Mutating a minibinder against a Thalassospira BrnT family toxin

This site poses a mixed chemical problem. Its strands expose aromatic and aliphatic side chains, while acidic residues and open backbone groups lie close by, so a binder must cover a greasy surface without stranding polar atoms away from water. The target is a BrnT family toxin from Thalassospira, possibly one domain of it, and the binder is a helical protein of 78 residues.

Target sequence: MYEWDDSKNKLNAEKHGVAFEQMERFDWDTAFIIPDDRHTELRWFAIGFIGHRVYAVAFAERGDKVRIISLRKANKREQKRYSDVQT

Starting binder: MRRRRIKRFFRRLRRLYRRGRLSIEEVVEELRRNFPEEEAEEAIREFRRIRRRYGKSSSDFSIYLSLTAALNTVLYLQ

Predicted starting complex, target first:
């Protein structure tokens, strides 16, 4: 289901302390999802749980696969947005 | 009132998705069934707008992304 560039995964892990493999645990059922039209490439932005923490993921659809662009812990503003939607 | 209706709808949407029963036709029908006409048509317009730009796949997951994003945009972000 997921794909990514291995070098970008390594950079993401260096920058954010999170490897793209963690997406296997991402909870799509409760995720907050919006389109990201700010780029020429069509992307999605989602906020959701991996384990007990909330993460932010940028991704694109590539055929039947999800191409992971970035993954990091959600910041405080994003955590609040997610909490507001869930309550 | 609107938020309560949205939460009920998301629970139903997640159920349909888990069961592999999410189609464009079912999404439109469920929106009309669960929301007043004006709200349903607003959500349907946004869902169709997103599908026109993003919807190259008919997979349940692709439809789930588009619908969830439409609802988040229409019902939560404004």
């Amino acid at each position: 289901m997921y794909e990514w560039d291995d070098s970008k995964n390594k950079l993401n892990a260096e920058k954010h302390g999170v490897a793209f493999e963690q997406m296997e645990r991402f909870d799509w059922d409760t995720a907050f999802i919006i389109p990201d039209d700010r780029h020429t490439e069509l992307r999605w932005f989602a906020i959701g749980f991996i384990g007990h923490r909330v993460y932010a993921v940028a991704f694109a659809e590539r055929g039947d696969k999800v191409r992971i662009i970035s993954l990091r812990k959600a910041n405080k503003r994003e955590q609040k947005r997610y909490s507001d939607v869930q309550t | 009132m609107r938020r309560r209706r949205i939460k009920r709808f998301f629970r139903r949407l997640r159920r349909l998705y888990r069961r592999g029963r999410l189609s464009i036709e079912e999404v439109v029908e469920e929106l009309r069934r669960n929301f007043p006409e004006e709200e349903a048509e607003e959500a349907i317009r946004e869902f169709r707008r997103i599908r026109r730009r993003y919807g190259k796949s008919s997979s349940d997951f692709s439809i789930y992304l588009s619908l969830t994003a439409a609802l988040n945009t229409v019902l939560y972000l404004q």

Nothing here is measured experimentally; all structures and binding effects are computational predictions. Each trial mutates the template, meaning the best design so far. Mutations come in pairs, so an outcome belongs to both together.

In trial 1, R18->S + Y76->D seems strongly unfavorable to predicted binding. Binder R18, in helix 1, loses its salt bridge to target D29. In helix 4, Y76 rests against target V85, whereas aspartate only grazes target R81. Giving up both a charge pair and a nonpolar contact probably accounts for the loss. The starting design remains the template.

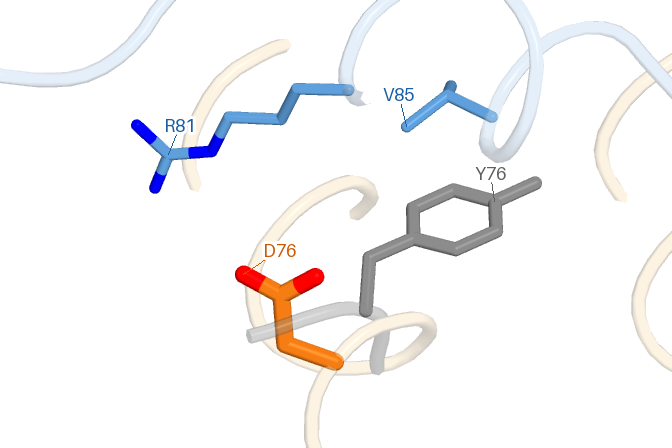
Y76->D near target R81 and V85, with the old side chain gray, the new one orange and target residues blue. In every panel, a dashed line is a polar contact in that particular model; some don't hold up in repeat predictions, and the text doesn't count them.

Trial 2 carries R53->V + N72->Y and is predicted to underperform the template. In helix 3, valine keeps the contact with target L42 but no longer reaches D37. Tyrosine at 72 lies against target F32 and V85, but the asparagine's hydrogen bond to the I33 backbone is gone. Added nonpolar contact apparently does not repay these losses, and the pair is dropped.

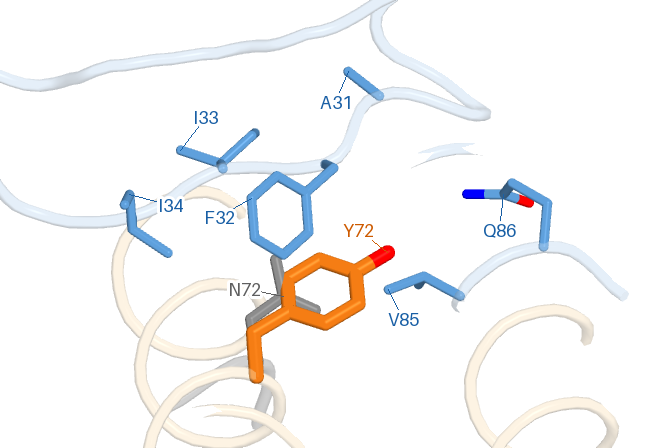
N72->Y beside target F32, I33 and V85.

Trial 3 tests F61->M + L77->M, and predicted binding worsens sharply. Binder F61, in helix 4, touches target M1, W28 and V66; methionine keeps V66 and meets E61 but leaves the other two. Position 77 stays on target F32. A flexible chain may be a poor substitute for a flat ring beside tryptophan, though binder Y54 also loses two backbone hydrogen bonds. The template stands.

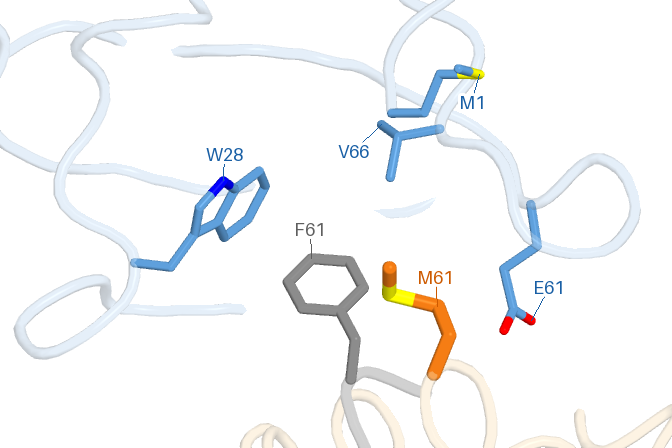
F61->M among target M1, W28, E61 and V66.

The Y17->F + D60->V variant of trial 4 is predicted to be better able to bind. Y17 has no steady target contact, but phenylalanine settles against target W28, and nearby binder R14 and R18 gain packing on target T30 and D29. Position 60 makes no steady contact in either form, although removing its charge could help near an acidic surface. This design becomes the template.

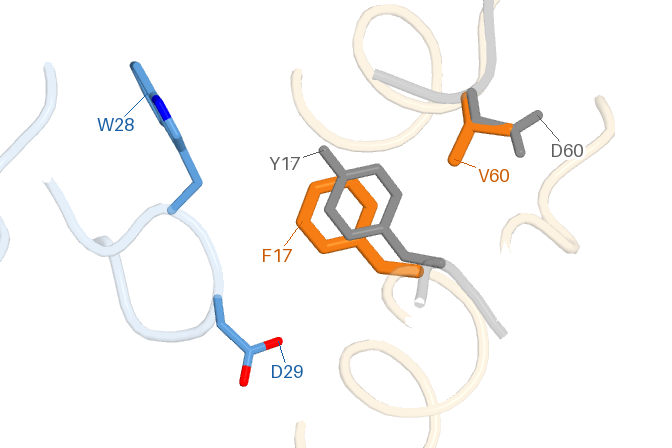
Y17->F + D60->V, with target W28 and D29.

In trial 5, F17->A + A69->L appears highly unfavorable to modelled binding. Alanine at 17 gives up the contact with target W28. Binder A69, in helix 4, sits against target I34 and W44; leucine meets P35 and W44 instead, and the binder shifts on the target. The larger side chain may be wedging the surfaces apart. Neither mutation is kept.

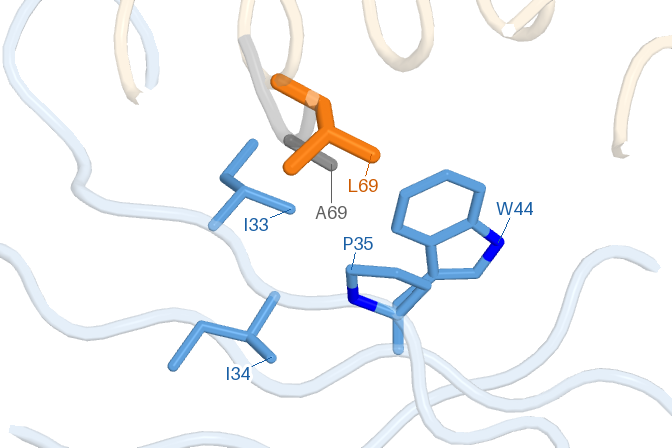
A69->L against target I33, I34, P35 and W44.

With F61->I + S66->H, the binder in trial 6 falls far short of the template in predicted binding. Isoleucine keeps target V66 and picks up D64 but, like methionine, misses W28. Binder S66 only brushes target W44, while histidine presses against it and hydrogen-bonds to E61. The pose moves, so these new contacts may come at the expense of the overall fit. The template is unchanged.

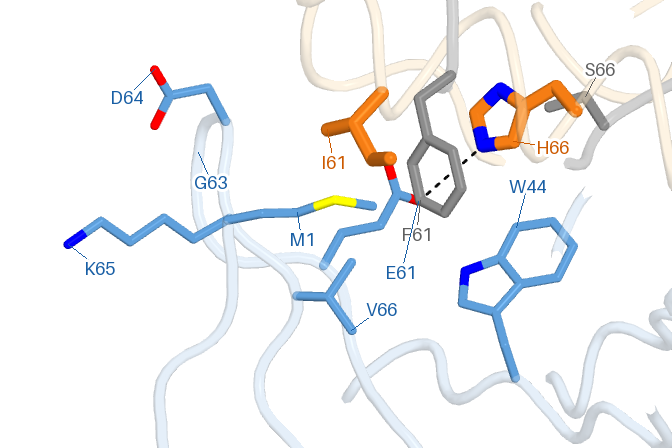
F61->I + S66->H near target W44, E61, D64 and V66.

Trial 7 examines R14->G + N72->K, and computed binding deteriorates greatly. In the template, R14 lies along target D29 and T30, and N72 touches target F32 while bonding to the I33 backbone. The variant has no reliable docked structure, so its contacts cannot be read. Glycine could weaken helix 1, and lysine cannot reproduce an amide's bonding geometry. Both are discarded.

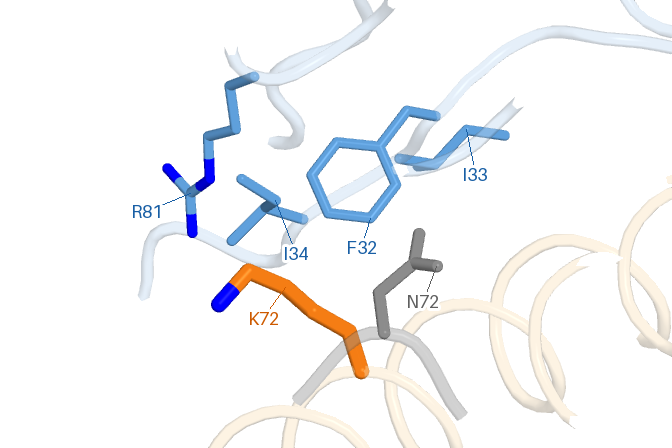
N72->K with target F32, I33, I34 and R81.

The Y54->Q + T68->V variant of trial 8 is expected to bind far better. Y54, in helix 3, covers target P35, L42, R43 and W44 and bonds to the backbone of D36 and R43. Glutamine retains only W44 from that set, and reaches target E61 with a hydrogen bond. Binder R49 now forms a salt bridge with target D37, and binder R53 bonds to the backbone of H39 and T40, so the smaller residue may let helix 3 seat differently. Valine at 68 keeps threonine's contact with target I33, presumably a better nonpolar match. This is the new template.

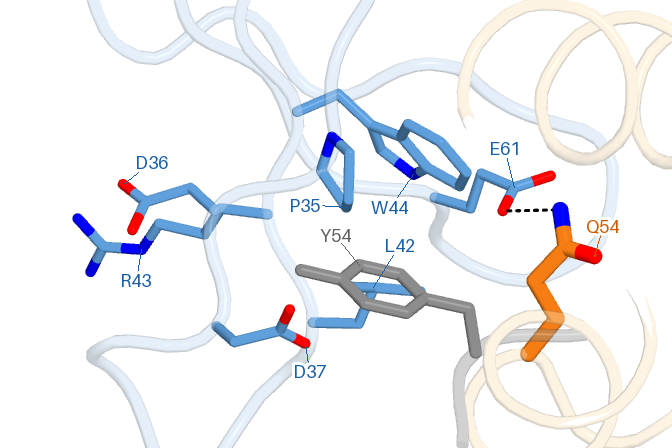
Y54->Q amid target P35, L42, R43, W44 and E61.

In trial 9, R14->Y + A69->V looks very unfavorable to predicted binding. Tyrosine touches target W28 and D29 but loses the arginine's T30 contact and its bond to the D29 backbone, and binder R18 loses its salt bridge. Valine at 69 adds target I33 and P35 to the alanine's I34 and W44. Touching more residues may mean crowding here, and the pair is set aside.

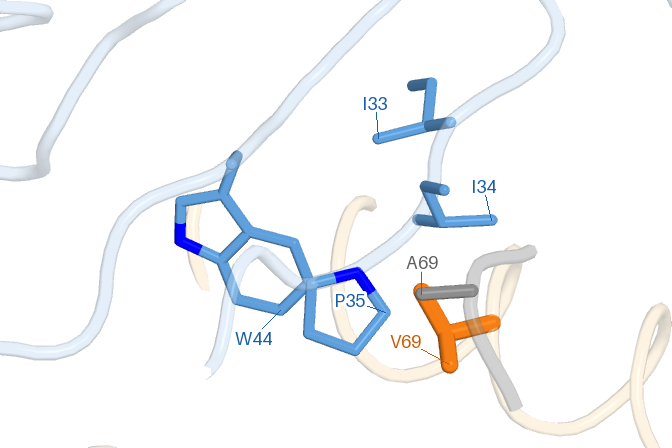
A69->V facing target I33, I34, P35 and W44.

Trial 10, carrying K7->T + S62->N, is predicted to underperform the template by a wide margin. Binder K7, in helix 1, reaches the target's terminal T87, and the shorter threonine makes no steady contact. Asparagine at 62 turns a glancing contact with target E61 into packing and a hydrogen bond. Lost reach or positive charge could matter, but the contacts do not readily explain so large a drop. The template stays.

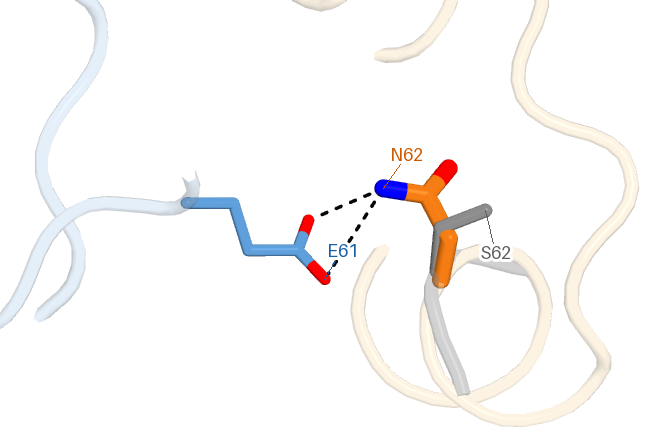
S62->N beside target E61.

For A43->L + I50->L, in trial 11, predicted binding improves. Both positions are in helix 3. Residue 43 has no steady target contact before or after, and leucine at 50 lies on target P35 and W44 just as isoleucine does. Binder A69 gains contact with target I33, but this explains little; better packing within the binder or leucine's preference for helices may contribute. Both mutations enter the template.

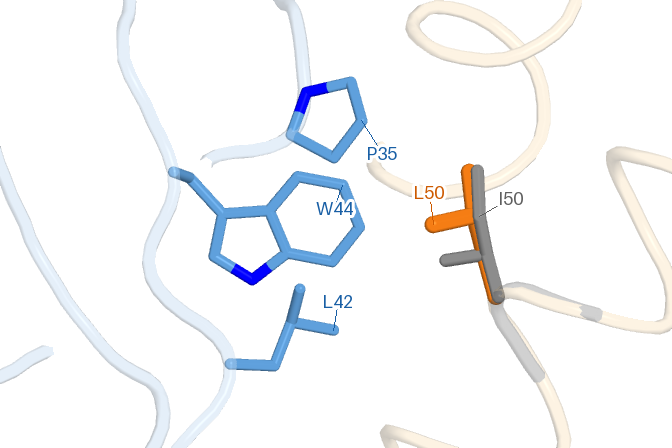
I50->L near target P35, L42 and W44.

The Y64->R + S66->Y variant of trial 12 is predicted to be much less able to bind. Binder Y64, in helix 4, hydrogen-bonds to the backbone of target W28 and D29, and arginine trades this for a salt bridge with D29. Tyrosine at 66 engages target W44 and E61, while binder Q54 loses its W44 contact and bonds to the E61 backbone instead of the side chain. Bulk at 66 may compete for that space. The pair is not retained.

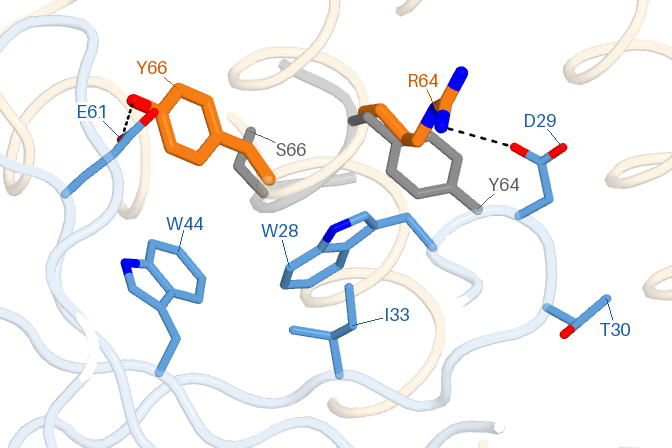
Y64->R + S66->Y with target W28, D29, W44 and E61.

In trial 13, R11->E + Y76->F seems inconsequential for predicted binding. Position 11, in helix 1, has no steady target contact with either charge. Phenylalanine at 76 preserves the contact with target V85, suggesting that the hydroxyl is dispensable. With no gain, the template is kept.

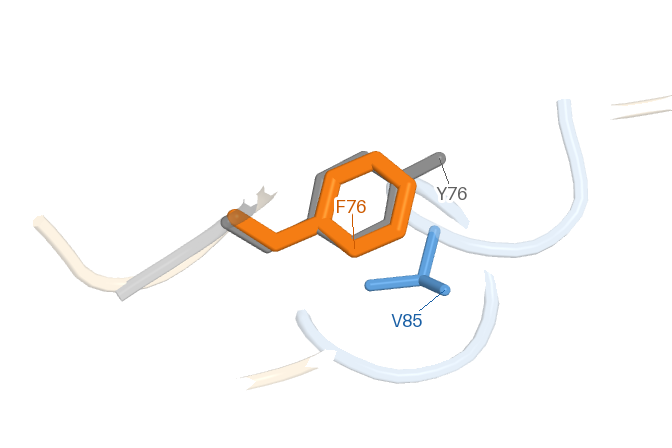
Y76->F next to target V85.

Trial 14 carries Y64->T + A69->W and ranks far below the template in modelled binding. No dependable pose emerges. Threonine is probably too short to reach the target W28 and D29 backbone as tyrosine does, and tryptophan is unlikely to fit where alanine meets target I33, I34 and W44. The template stands.

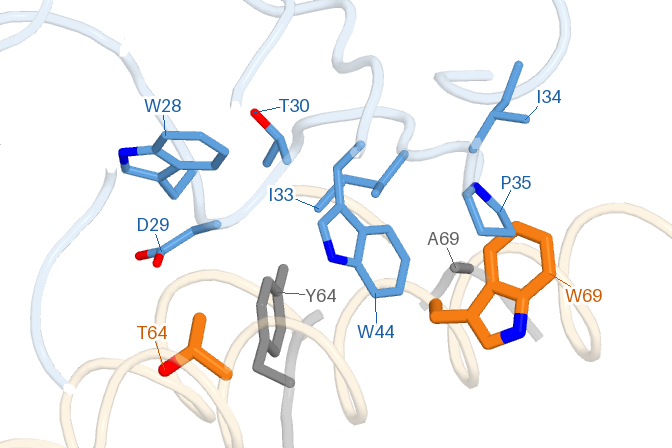
A69->W + Y64->T with target W28, D29, I33, I34 and W44.

Trial 15 tests E46->M + R49->K in helix 3, and computed binding holds about level. E46 only skims target P35, and methionine makes no steady contact. Lysine at 49 hardly reaches target D37, so the arginine's salt bridge is lost. That bridge may be worth little, or removing the negative charge at 46 may offset it. Neither mutation is carried forward.

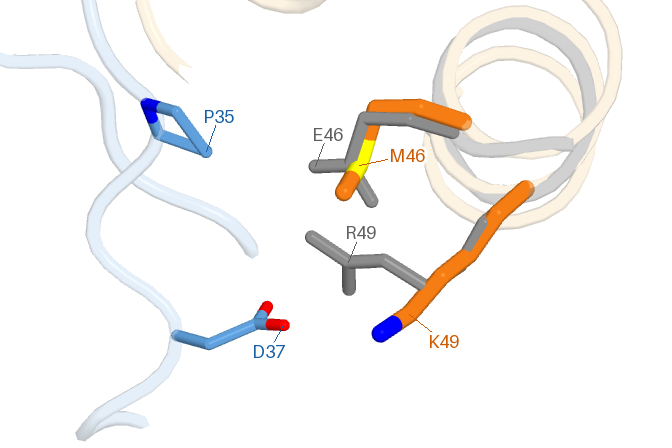
R49->K + E46->M near target P35 and D37.

The Y64->F + Y76->F variant of trial 16 is expected to bind about as well as the template. Phenylalanine at 64 cannot make the backbone hydrogen bonds, but lies against target W28, D29 and I33, and position 76 again keeps target V85. Ring packing apparently can stand in for those bonds. The template is unchanged.

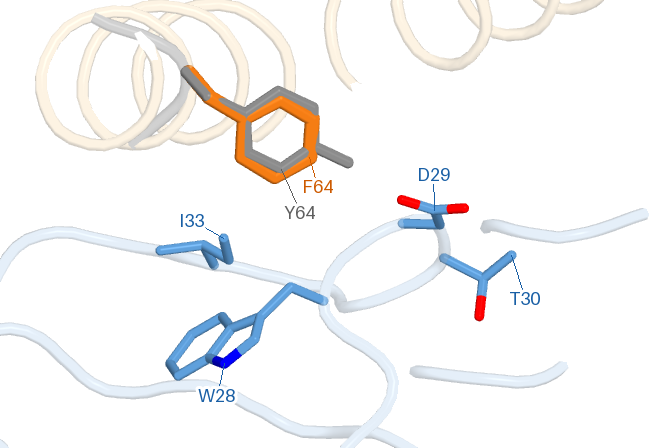
Y64->F against target W28, D29, T30 and I33.

In trial 17, R53->Y + Y76->T appears unfavorable to predicted binding. Tyrosine at 53 keeps target L42 but loses the arginine's salt bridge with D37 and its bonds to the H39 and T40 backbone. Threonine at 76 loses target V85. Either loss could explain the decline, and the pair is dropped.

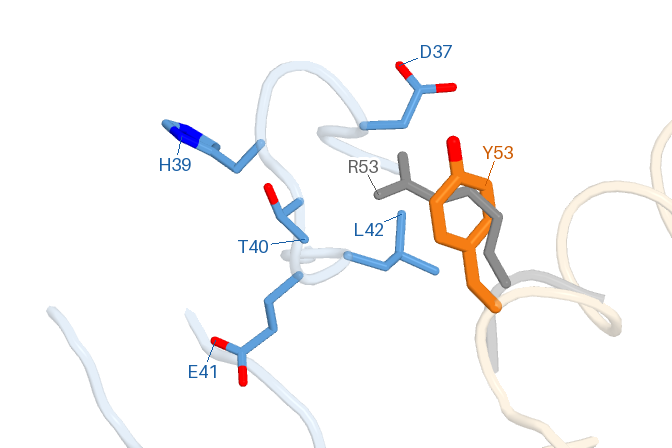
R53->Y beside target D37, H39, T40 and L42.

The best design is the one from trial 11, carrying Y17->F + A43->L + I50->L + Y54->Q + D60->V + T68->V. Its interface is modelled with confidence, and it is predicted to bind far better than the start.

Final binder: MRRRRIKRFFRRLRRLFRRGRLSIEEVVEELRRNFPEEEAEELIREFRRLRRRQGKSSSVFSIYLSLVAALNTVLYLQ

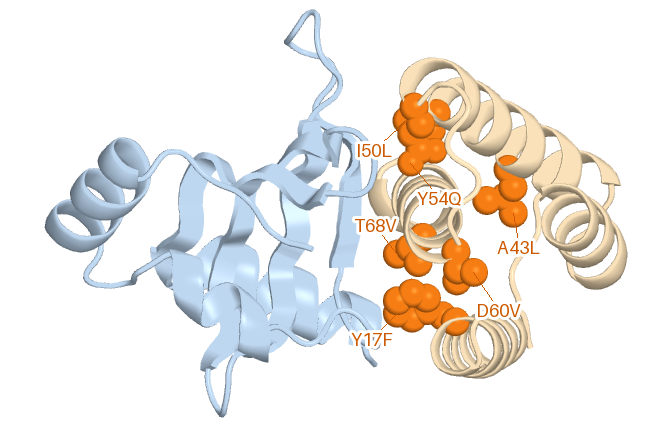
The final complex, with the target pale blue, the binder pale orange and side chains that differ from the start as orange spheres.

The predictions favor a closely fitted nonpolar center, though paired mutations leave each position's share uncertain. Binder L50, L65, V68 and A69 cover the target strands around I33, P35 and W44, with L77 on target F32; L65 is never varied. Aromatic rings are favored at binder 17 and 61 against target W28, at 64 beside the W28 and D29 backbone, and at 76 against target V85. Tyrosine and phenylalanine serve about equally at 64 and 76.

Around this center, the predictions favor long, basic side chains: binder R14 and R18 at target D29, R53 at the target loop from D37 to T40, and K7 at target T87. Amides suit binder 54, which bonds to target E61, and 72, which bonds to the target I33 backbone. Binder positions 11, 46 and 49 appear more tolerant. The changes to avoid are enlarging binder S62, S66 or A69, removing the rings, and trading the basic residues at 7, 14, 18 and 53 for neutral ones, since every variant containing such a change is predicted to bind worse, even when it makes new contacts.